Biochemist: The target is PaREP6, from the TACK group: MEKWKKLEEEAREIRRSEADWNFIESQPPKIRAALKFYVETGDLYVASRIADMSIEEFNDLRKRAGIPNVC

The starting nanobody, numbered sequentially, is: QVQLQESGGGLVQAGGSLRLSCAASGSIDSSAAMGWYRQAPGKQREFVAISHRGIDFVAGSVKGRFTISRDNAKNTVYLQMNSLEPEDTAVYYCNVFWGGVDYWGQGTQVTVSA

Predicted structure:
């Protein structure tokens, strides 16, 4: 099972490196927290709950933030 | 069929602490998302904290004061609430997301007096 943890770590680094941090840091605190959580975890559902949005709405926000959908 | 039982609420003076617990019964495992929401009278339900896949997150309004933790062996999530303020007064709800479904507890009242 160590391969799955390594793949998750690699996906996280891609999300971190490609994210638009100026956009993320300019967001209201709740939205900023949700985007940072998504960068760290790739968990679209939980991030949408943090942002108080539907999954569909948060997925659009993720795209605006430049965060690729890699897990 | 997941049932949630919150406990640990009550009346506390400002500056005090409380520890909430939520035990989940039924067939869930460590992949479930477990967390806390709160709702003050006349307000919308507000996200407080979540634990998922070994990652813990708390809302910015309570960061530094509240800590979430989890005991997977007991299917139980905890919320440690320190430096409580009157604004923290609310019914606190446990939430579990598992199998594509949200499960909610009945809520536990937390009241913080000045």

Structural biologist: Every structure and binding effect here is computed, and none is measured.

Biochemist: The first candidate is p.Ile50Met+p.Arg53Val+p.Ile55Leu+p.Phe57Tyr, all in CDR2. Binder Ile50 touches target Val46, Arg53 grazes the surface, Ile55 meets target Phe37 and Thr41, and Phe57 meets target Ala33, Phe37 and Ile50. Is predicted binding better, worse or the same?

Structural biologist: Worse, with no reliable placement. Reshaping three packing residues at once may spoil the fit. The starting design remains our template.

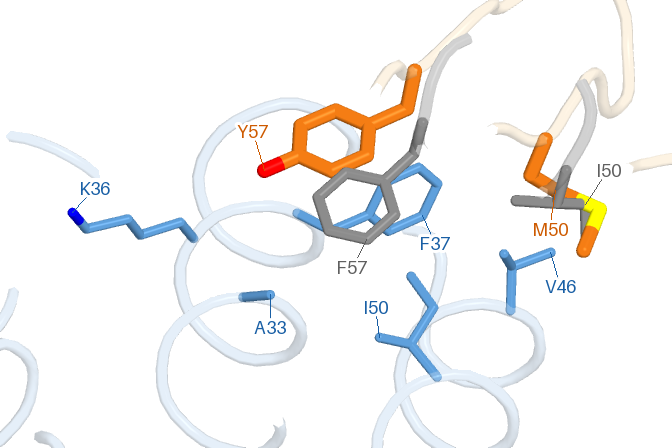
Substitutions p.Phe57Tyr and p.Ile50Met near target Ala33, Phe37, Val46 and Ile50, with old side chains gray, new ones orange and target residues blue. Throughout, dashed lines are the polar contacts of just the one model drawn; some don't hold up in repeat predictions, and the text doesn't count them.

Biochemist: In CDR3, Phe97 rests on target Tyr45, while Asp102 hydrogen-bonds to it and forms a salt bridge with target Arg49. Should I expect p.Phe97Leu+p.Asp102Tyr to boost binding?

Structural biologist: No, expect a decline. The binding mode becomes uncertain. Tyrosine cannot supply the charge that pairs with Arg49, which may be the cost.

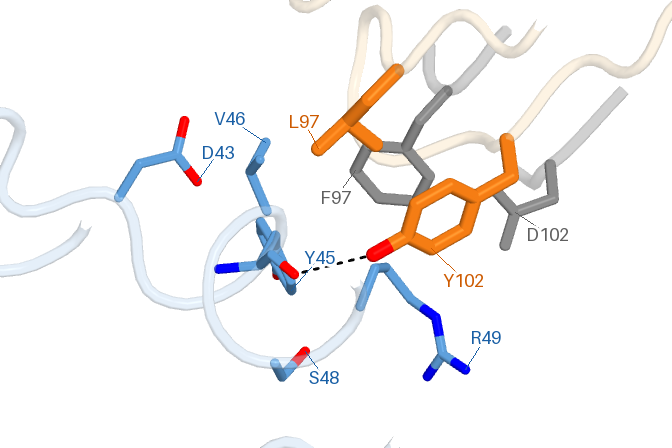
Substitutions p.Asp102Tyr and p.Phe97Leu near target Tyr45, Val46 and Arg49.

Biochemist: Binder Gly54 and Val101 make no lasting contact. Judge p.Gly54Glu+p.Val101Arg: does binding drop?

Structural biologist: No, it is predicted to hold about steady. Glu54 only brushes target Lys5, and Arg101 finds no regular partner. The binder shifts, gaining contacts with target Phe37 and Lys36 but losing one with Val46, perhaps an even trade. We keep the template.

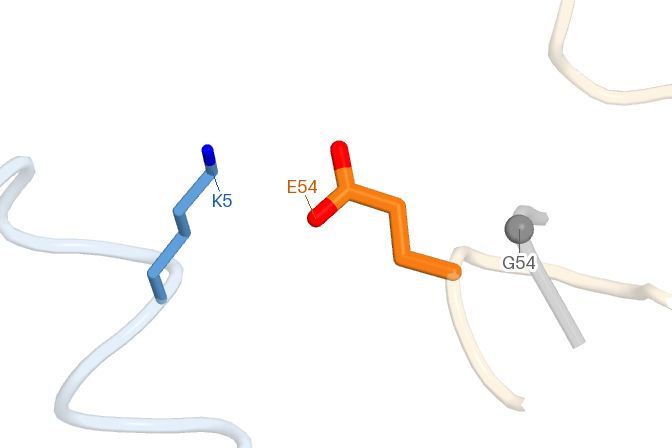
Substitution p.Gly54Glu beside target Lys5.

Biochemist: Does p.Ile50Ser+p.Asp102Glu reduce affinity? Those binder positions hold target Val46 and the Tyr45 and Arg49 pair, respectively.

Structural biologist: No, predicted affinity increases, and this becomes the template. Ser50 still touches Val46, Glu102 keeps both polar interactions, and framework Phe47 now reaches target Arg49. A smaller residue at 50 or a longer acid at 102 may ease the fit.

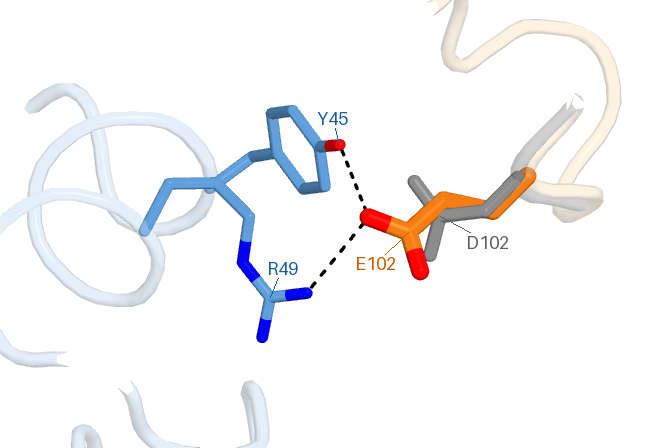
Substitution p.Asp102Glu with target Tyr45 and Arg49, the old binder overlaid on the new pose.

Biochemist: Binder Ser50 touches target Val46, and Ile55 meets target Phe37 and Thr41. Phe57 lies on target Phe37 and Ile50, and Phe97 on target Tyr45 and Ile55. If we make p.Ser50Tyr+p.Ile55Thr+p.Phe57Pro+p.Phe97Leu, do we lose affinity?

Structural biologist: Yes, predicted affinity falls sharply, and no dependable complex emerges. Proline removes an aromatic face and constrains the backbone, while tyrosine may crowd position 50.

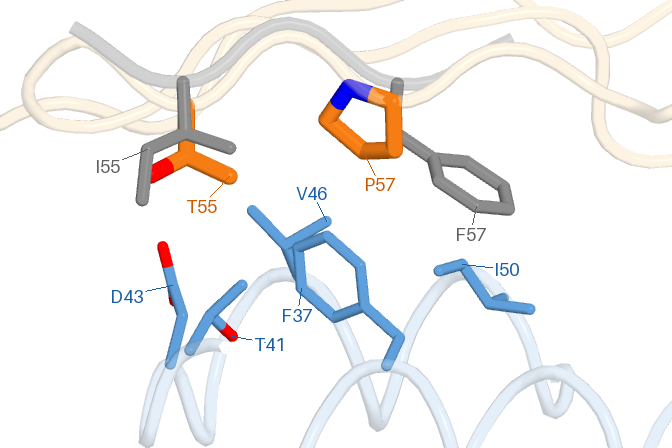
Substitutions p.Phe57Pro and p.Ile55Thr near target Phe37, Thr41 and Ile50.

Biochemist: Does p.Phe57Arg+p.Phe97Tyr, replacing those same two packing rings, give better affinity than the template?

Structural biologist: No, much poorer predicted affinity, without a trustworthy pose. A charge at 57 or a hydroxyl at 97 could be unwelcome against these largely hydrophobic patches.

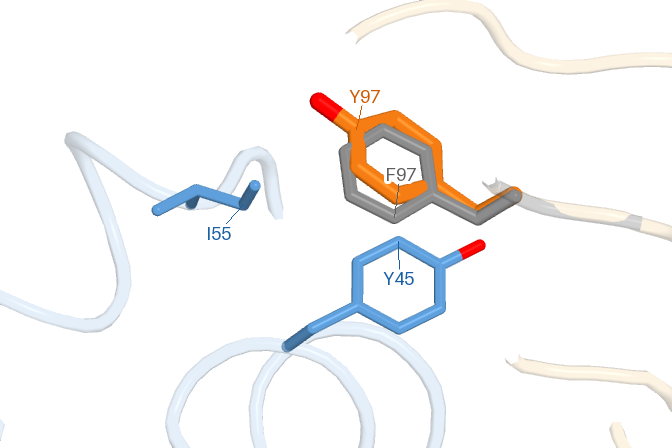
Substitution p.Phe97Tyr near target Tyr45 and Ile55, overlaid on the template's pose.

Biochemist: Take p.Ser50Thr+p.Ile55Thr+p.Val58Ala+p.Phe97Leu. Binder Val58 has no lasting contact, and the others touch target Val46, Phe37, Thr41, Tyr45 and Ile55 as before. Is it better, worse or the same?

Structural biologist: Better, by prediction, so it is the new template. The binder repositions: Thr50 meets target Phe37, Thr55 keeps Thr41, and Leu97 spans Tyr45, Val46 and Arg49. Ala58 stays clear. Binder Ala33 moves from target Tyr45 to Val46, Phe57 trades target Ile50 for Lys36, and Phe47 leaves Arg49. Leucine may nestle where a rigid ring cannot, but it also appears in two losing candidates, so its neighbors seem to matter.

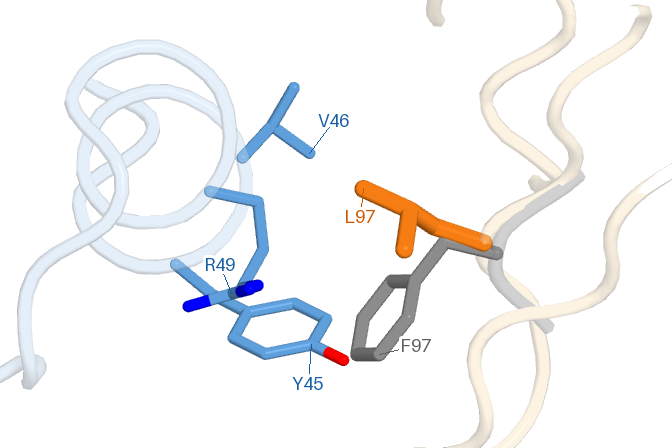
Substitution p.Phe97Leu with target Tyr45, Val46 and Arg49, the old binder overlaid on the new pose.

Biochemist: Binder His52 lies against target Phe37, Asp43 and Val46, hydrogen-bonding to Asp43, while Val101 skims Tyr45. Should I expect a boost from p.His52Tyr+p.Val101Lys?

Structural biologist: Yes, a boost is predicted, and both substitutions enter the template. Tyr52 keeps the same partners and the hydrogen bond, and Lys101 stays peripheral. The larger ring may fill the site better, though the contacts alone don't explain the gain.

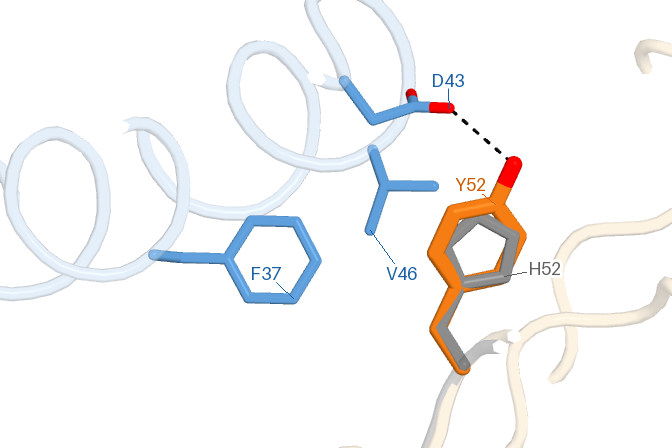
Substitution p.His52Tyr among target Phe37, Asp43 and Val46.

Biochemist: Binder Thr50 and Thr55 touch target Phe37 and Thr41, respectively. With p.Thr50Ile+p.Thr55Ile, does binding drop?

Structural biologist: No, modelled binding is about level, and the template stands. Each isoleucine keeps the same partner. Both residue types are beta-branched, so shape may count for more here than the hydroxyl.

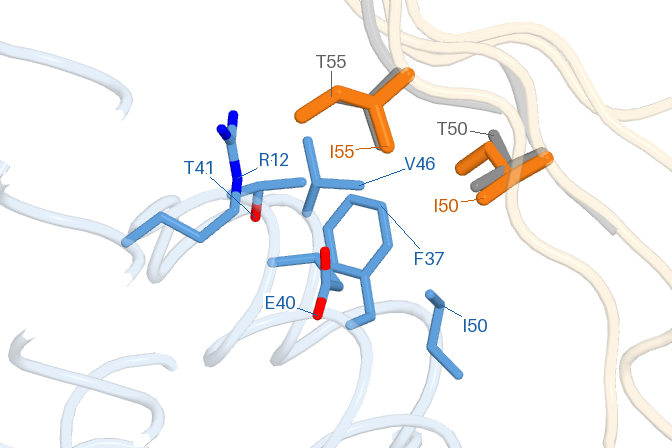
Substitutions p.Thr50Ile and p.Thr55Ile near target Phe37, Thr41 and Val46.

Biochemist: Does p.Ala33Val+p.Tyr52Lys+p.Thr55Gln+p.Glu102Lys reduce affinity? Binder Ala33 touches target Val46, Tyr52 holds Phe37, Asp43 and Val46, Thr55 meets Thr41, and Glu102 pairs with Arg49.

Structural biologist: Yes, computed affinity decreases greatly, and the binder finds no convincing position. Lys102 would face a like charge and Lys52 gives up ring packing, though neither effect is isolated.

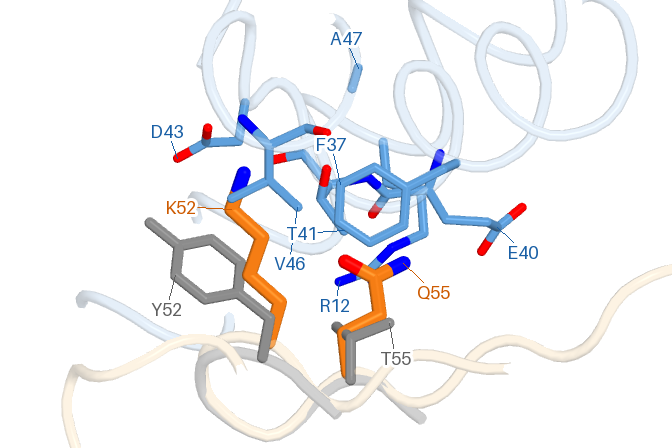
Substitutions p.Tyr52Lys and p.Thr55Gln near target Phe37, Thr41, Asp43 and Val46, overlaid on the template's pose.

Biochemist: Binder Leu97 contacts target Tyr45, Val46 and Arg49, and Lys101 grazes Tyr45. Do we lose affinity with p.Leu97Phe+p.Lys101Pro?

Structural biologist: Yes, a large loss is predicted. Phe97 keeps Tyr45 and Arg49 but misses Val46, and Pro101 makes no lasting contact. The ring may fit this pose poorly, or proline may distort CDR3.

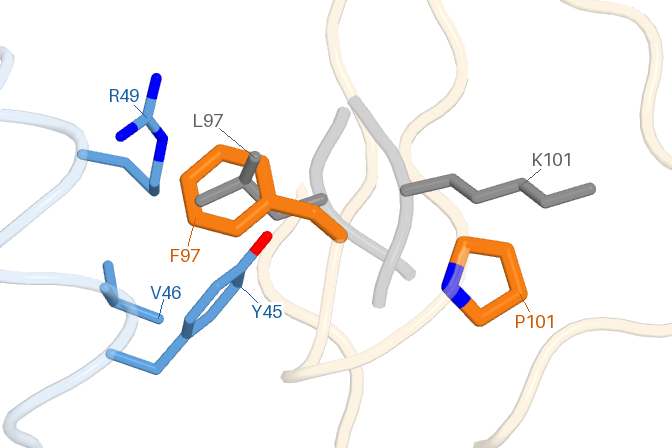
Substitutions p.Leu97Phe and p.Lys101Pro near target Tyr45, Val46 and Arg49.

Biochemist: Does p.Ala33Val+p.Thr55Ile+p.Leu97Phe+p.Glu102Asp improve on the template? Binder Ala33 and Leu97 share target Val46, Thr55 touches Thr41, and Glu102 bridges to Arg49.

Structural biologist: No, predicted affinity is far poorer, with no credible arrangement. Three of these restore starting residues, which suggests that context matters. Valine and phenylalanine together may crowd Val46, and aspartate has less reach.

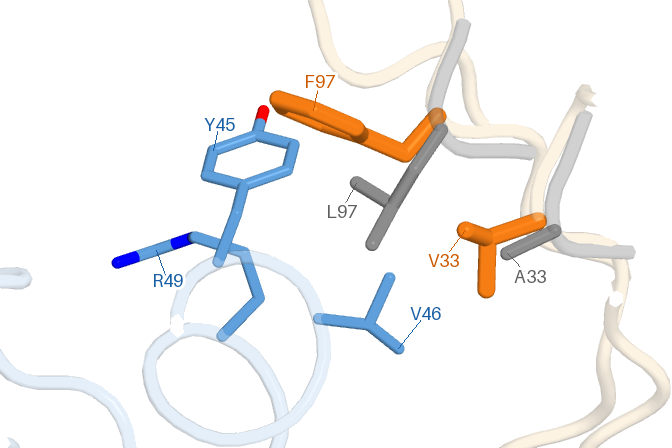
Substitutions p.Leu97Phe and p.Ala33Val near target Tyr45, Val46 and Arg49, overlaid on the template's pose.

Biochemist: Binder Leu97 and Glu102 both engage target Arg49, one by packing and one by charge. How does p.Leu97Arg+p.Glu102Tyr compare?

Structural biologist: Far worse in the prediction. The binder sits differently, with Arg97 hydrogen-bonding to the backbone of target Thr41 and Tyr102 to Asp43. Those bonds apparently cannot replace the packing and salt bridge.

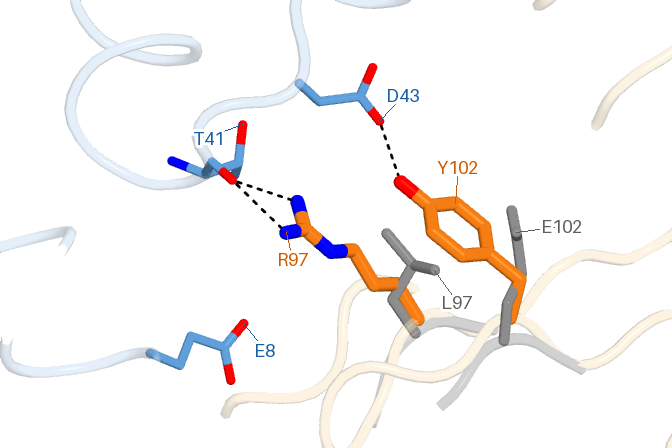
Substitutions p.Leu97Arg and p.Glu102Tyr with target Thr41 and Asp43, the old binder overlaid on the new pose.

Biochemist: Should I expect p.Leu97Phe+p.Lys101His to help? Again, Leu97 sits on target Tyr45, Val46 and Arg49, with Lys101 at the edge.

Structural biologist: No, expect a steep decline, with the pose unresolved. Every candidate restoring Phe97 to this template fares badly, which casts suspicion on the ring, although it never changes alone.

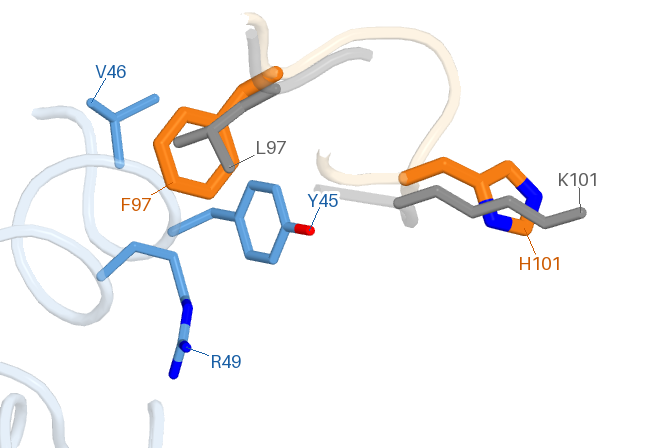
Substitutions p.Leu97Phe and p.Lys101His near target Tyr45, Val46 and Arg49.

Biochemist: Binder Thr50 rests on target Phe37, and Lys101 brushes Tyr45. Judge p.Thr50Ile+p.Lys101Val: does binding drop?

Structural biologist: No, predicted binding is roughly unchanged, so the template stays. Both contacts persist. Since Lys101 seems dispensable, Tyr52 probably accounts for the gain when those two arrive together.

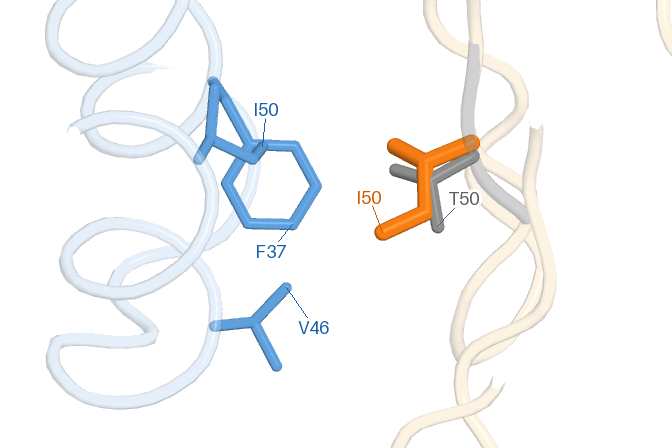
Substitution p.Thr50Ile near target Phe37, Val46 and Ile50.

Biochemist: Binder Phe57 now covers target Ala33, Lys36, Phe37 and Glu40. Tyr52 holds target Phe37, Asp43 and Val46, while Leu97 and Glu102 engage Arg49. Does p.Tyr52Arg+p.Phe57Leu+p.Leu97Asp+p.Glu102Tyr reduce affinity?

Structural biologist: Yes, predicted affinity plunges, and no placement is convincing. Two rings and the salt bridge go, and an acid replaces a hydrophobic contact. Any of these could contribute.

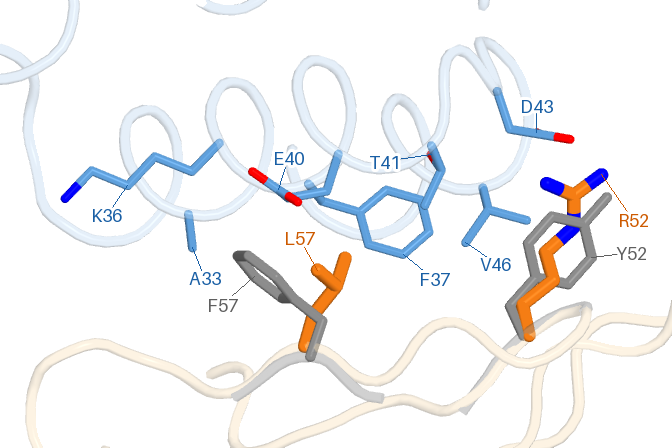
Substitutions p.Tyr52Arg and p.Phe57Leu near target Lys36, Phe37, Asp43 and Val46, overlaid on the template's pose.

Biochemist: If we make p.Phe57Met+p.Glu102Tyr, changing the ring on target Phe37 and the acid paired with Arg49, do we lose affinity?

Structural biologist: Yes, computed affinity falls a long way, and the complex is poorly defined. Methionine is hydrophobic but lacks a flat face, and tyrosine again removes the charge.

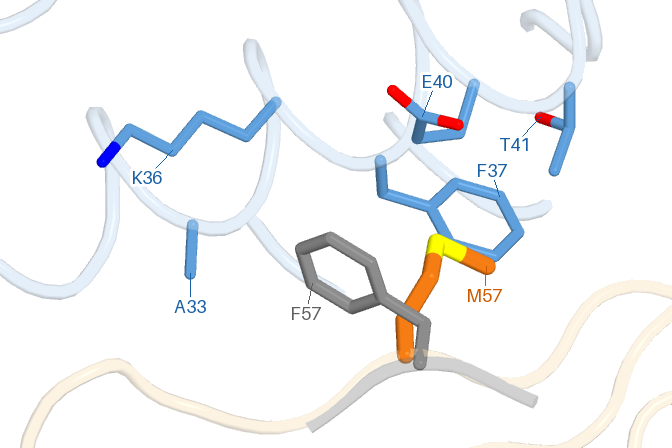
Substitution p.Phe57Met near target Ala33, Lys36, Phe37 and Glu40, overlaid on the template's pose.

Biochemist: Which design comes out best?

Structural biologist: The template carrying p.Ile50Thr+p.His52Tyr+p.Ile55Thr+p.Val58Ala+p.Phe97Leu+p.Val101Lys+p.Asp102Glu. It has a confidently modelled interface and is predicted to bind far better than the start.

Its sequence is: QVQLQESGGGLVQAGGSLRLSCAASGSIDSSAAMGWYRQAPGKQREFVATSYRGTDFAAGSVKGRFTISRDNAKNTVYLQMNSLEPEDTAVYYCNVLWGGKEYWGQGTQVTVSA

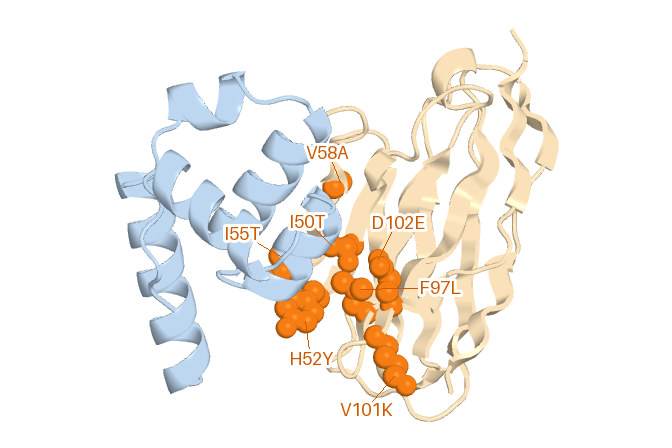
The whole final complex, with the target pale blue, the binder pale orange and side chains that differ from the start as orange spheres.

Biochemist: So what does this target want from a binder?

Structural biologist: The predictions favor packing against its helical surface around Phe37, Tyr45 and Val46, with polar links to Asp43 and Arg49. On the binder, that means phenylalanine at 57 over target Phe37, tyrosine at 52 to pack and hydrogen-bond to Asp43, leucine at 97 against Tyr45, Val46 and Arg49, and an acid, preferably glutamate, at 102. Small Ala33 meets target Val46, and framework Phe47 covers target Ala33 and Ile50. Positions 50 and 55 accept threonine or isoleucine, and 101 accepts lysine or valine.

They disfavor losing the acid at 102, replacing Phe57, putting charges at 52 or 97, and, in the final pose, enlarging binder Ala33 or Leu97. Those warnings come from combined substitutions, so each one is an inference.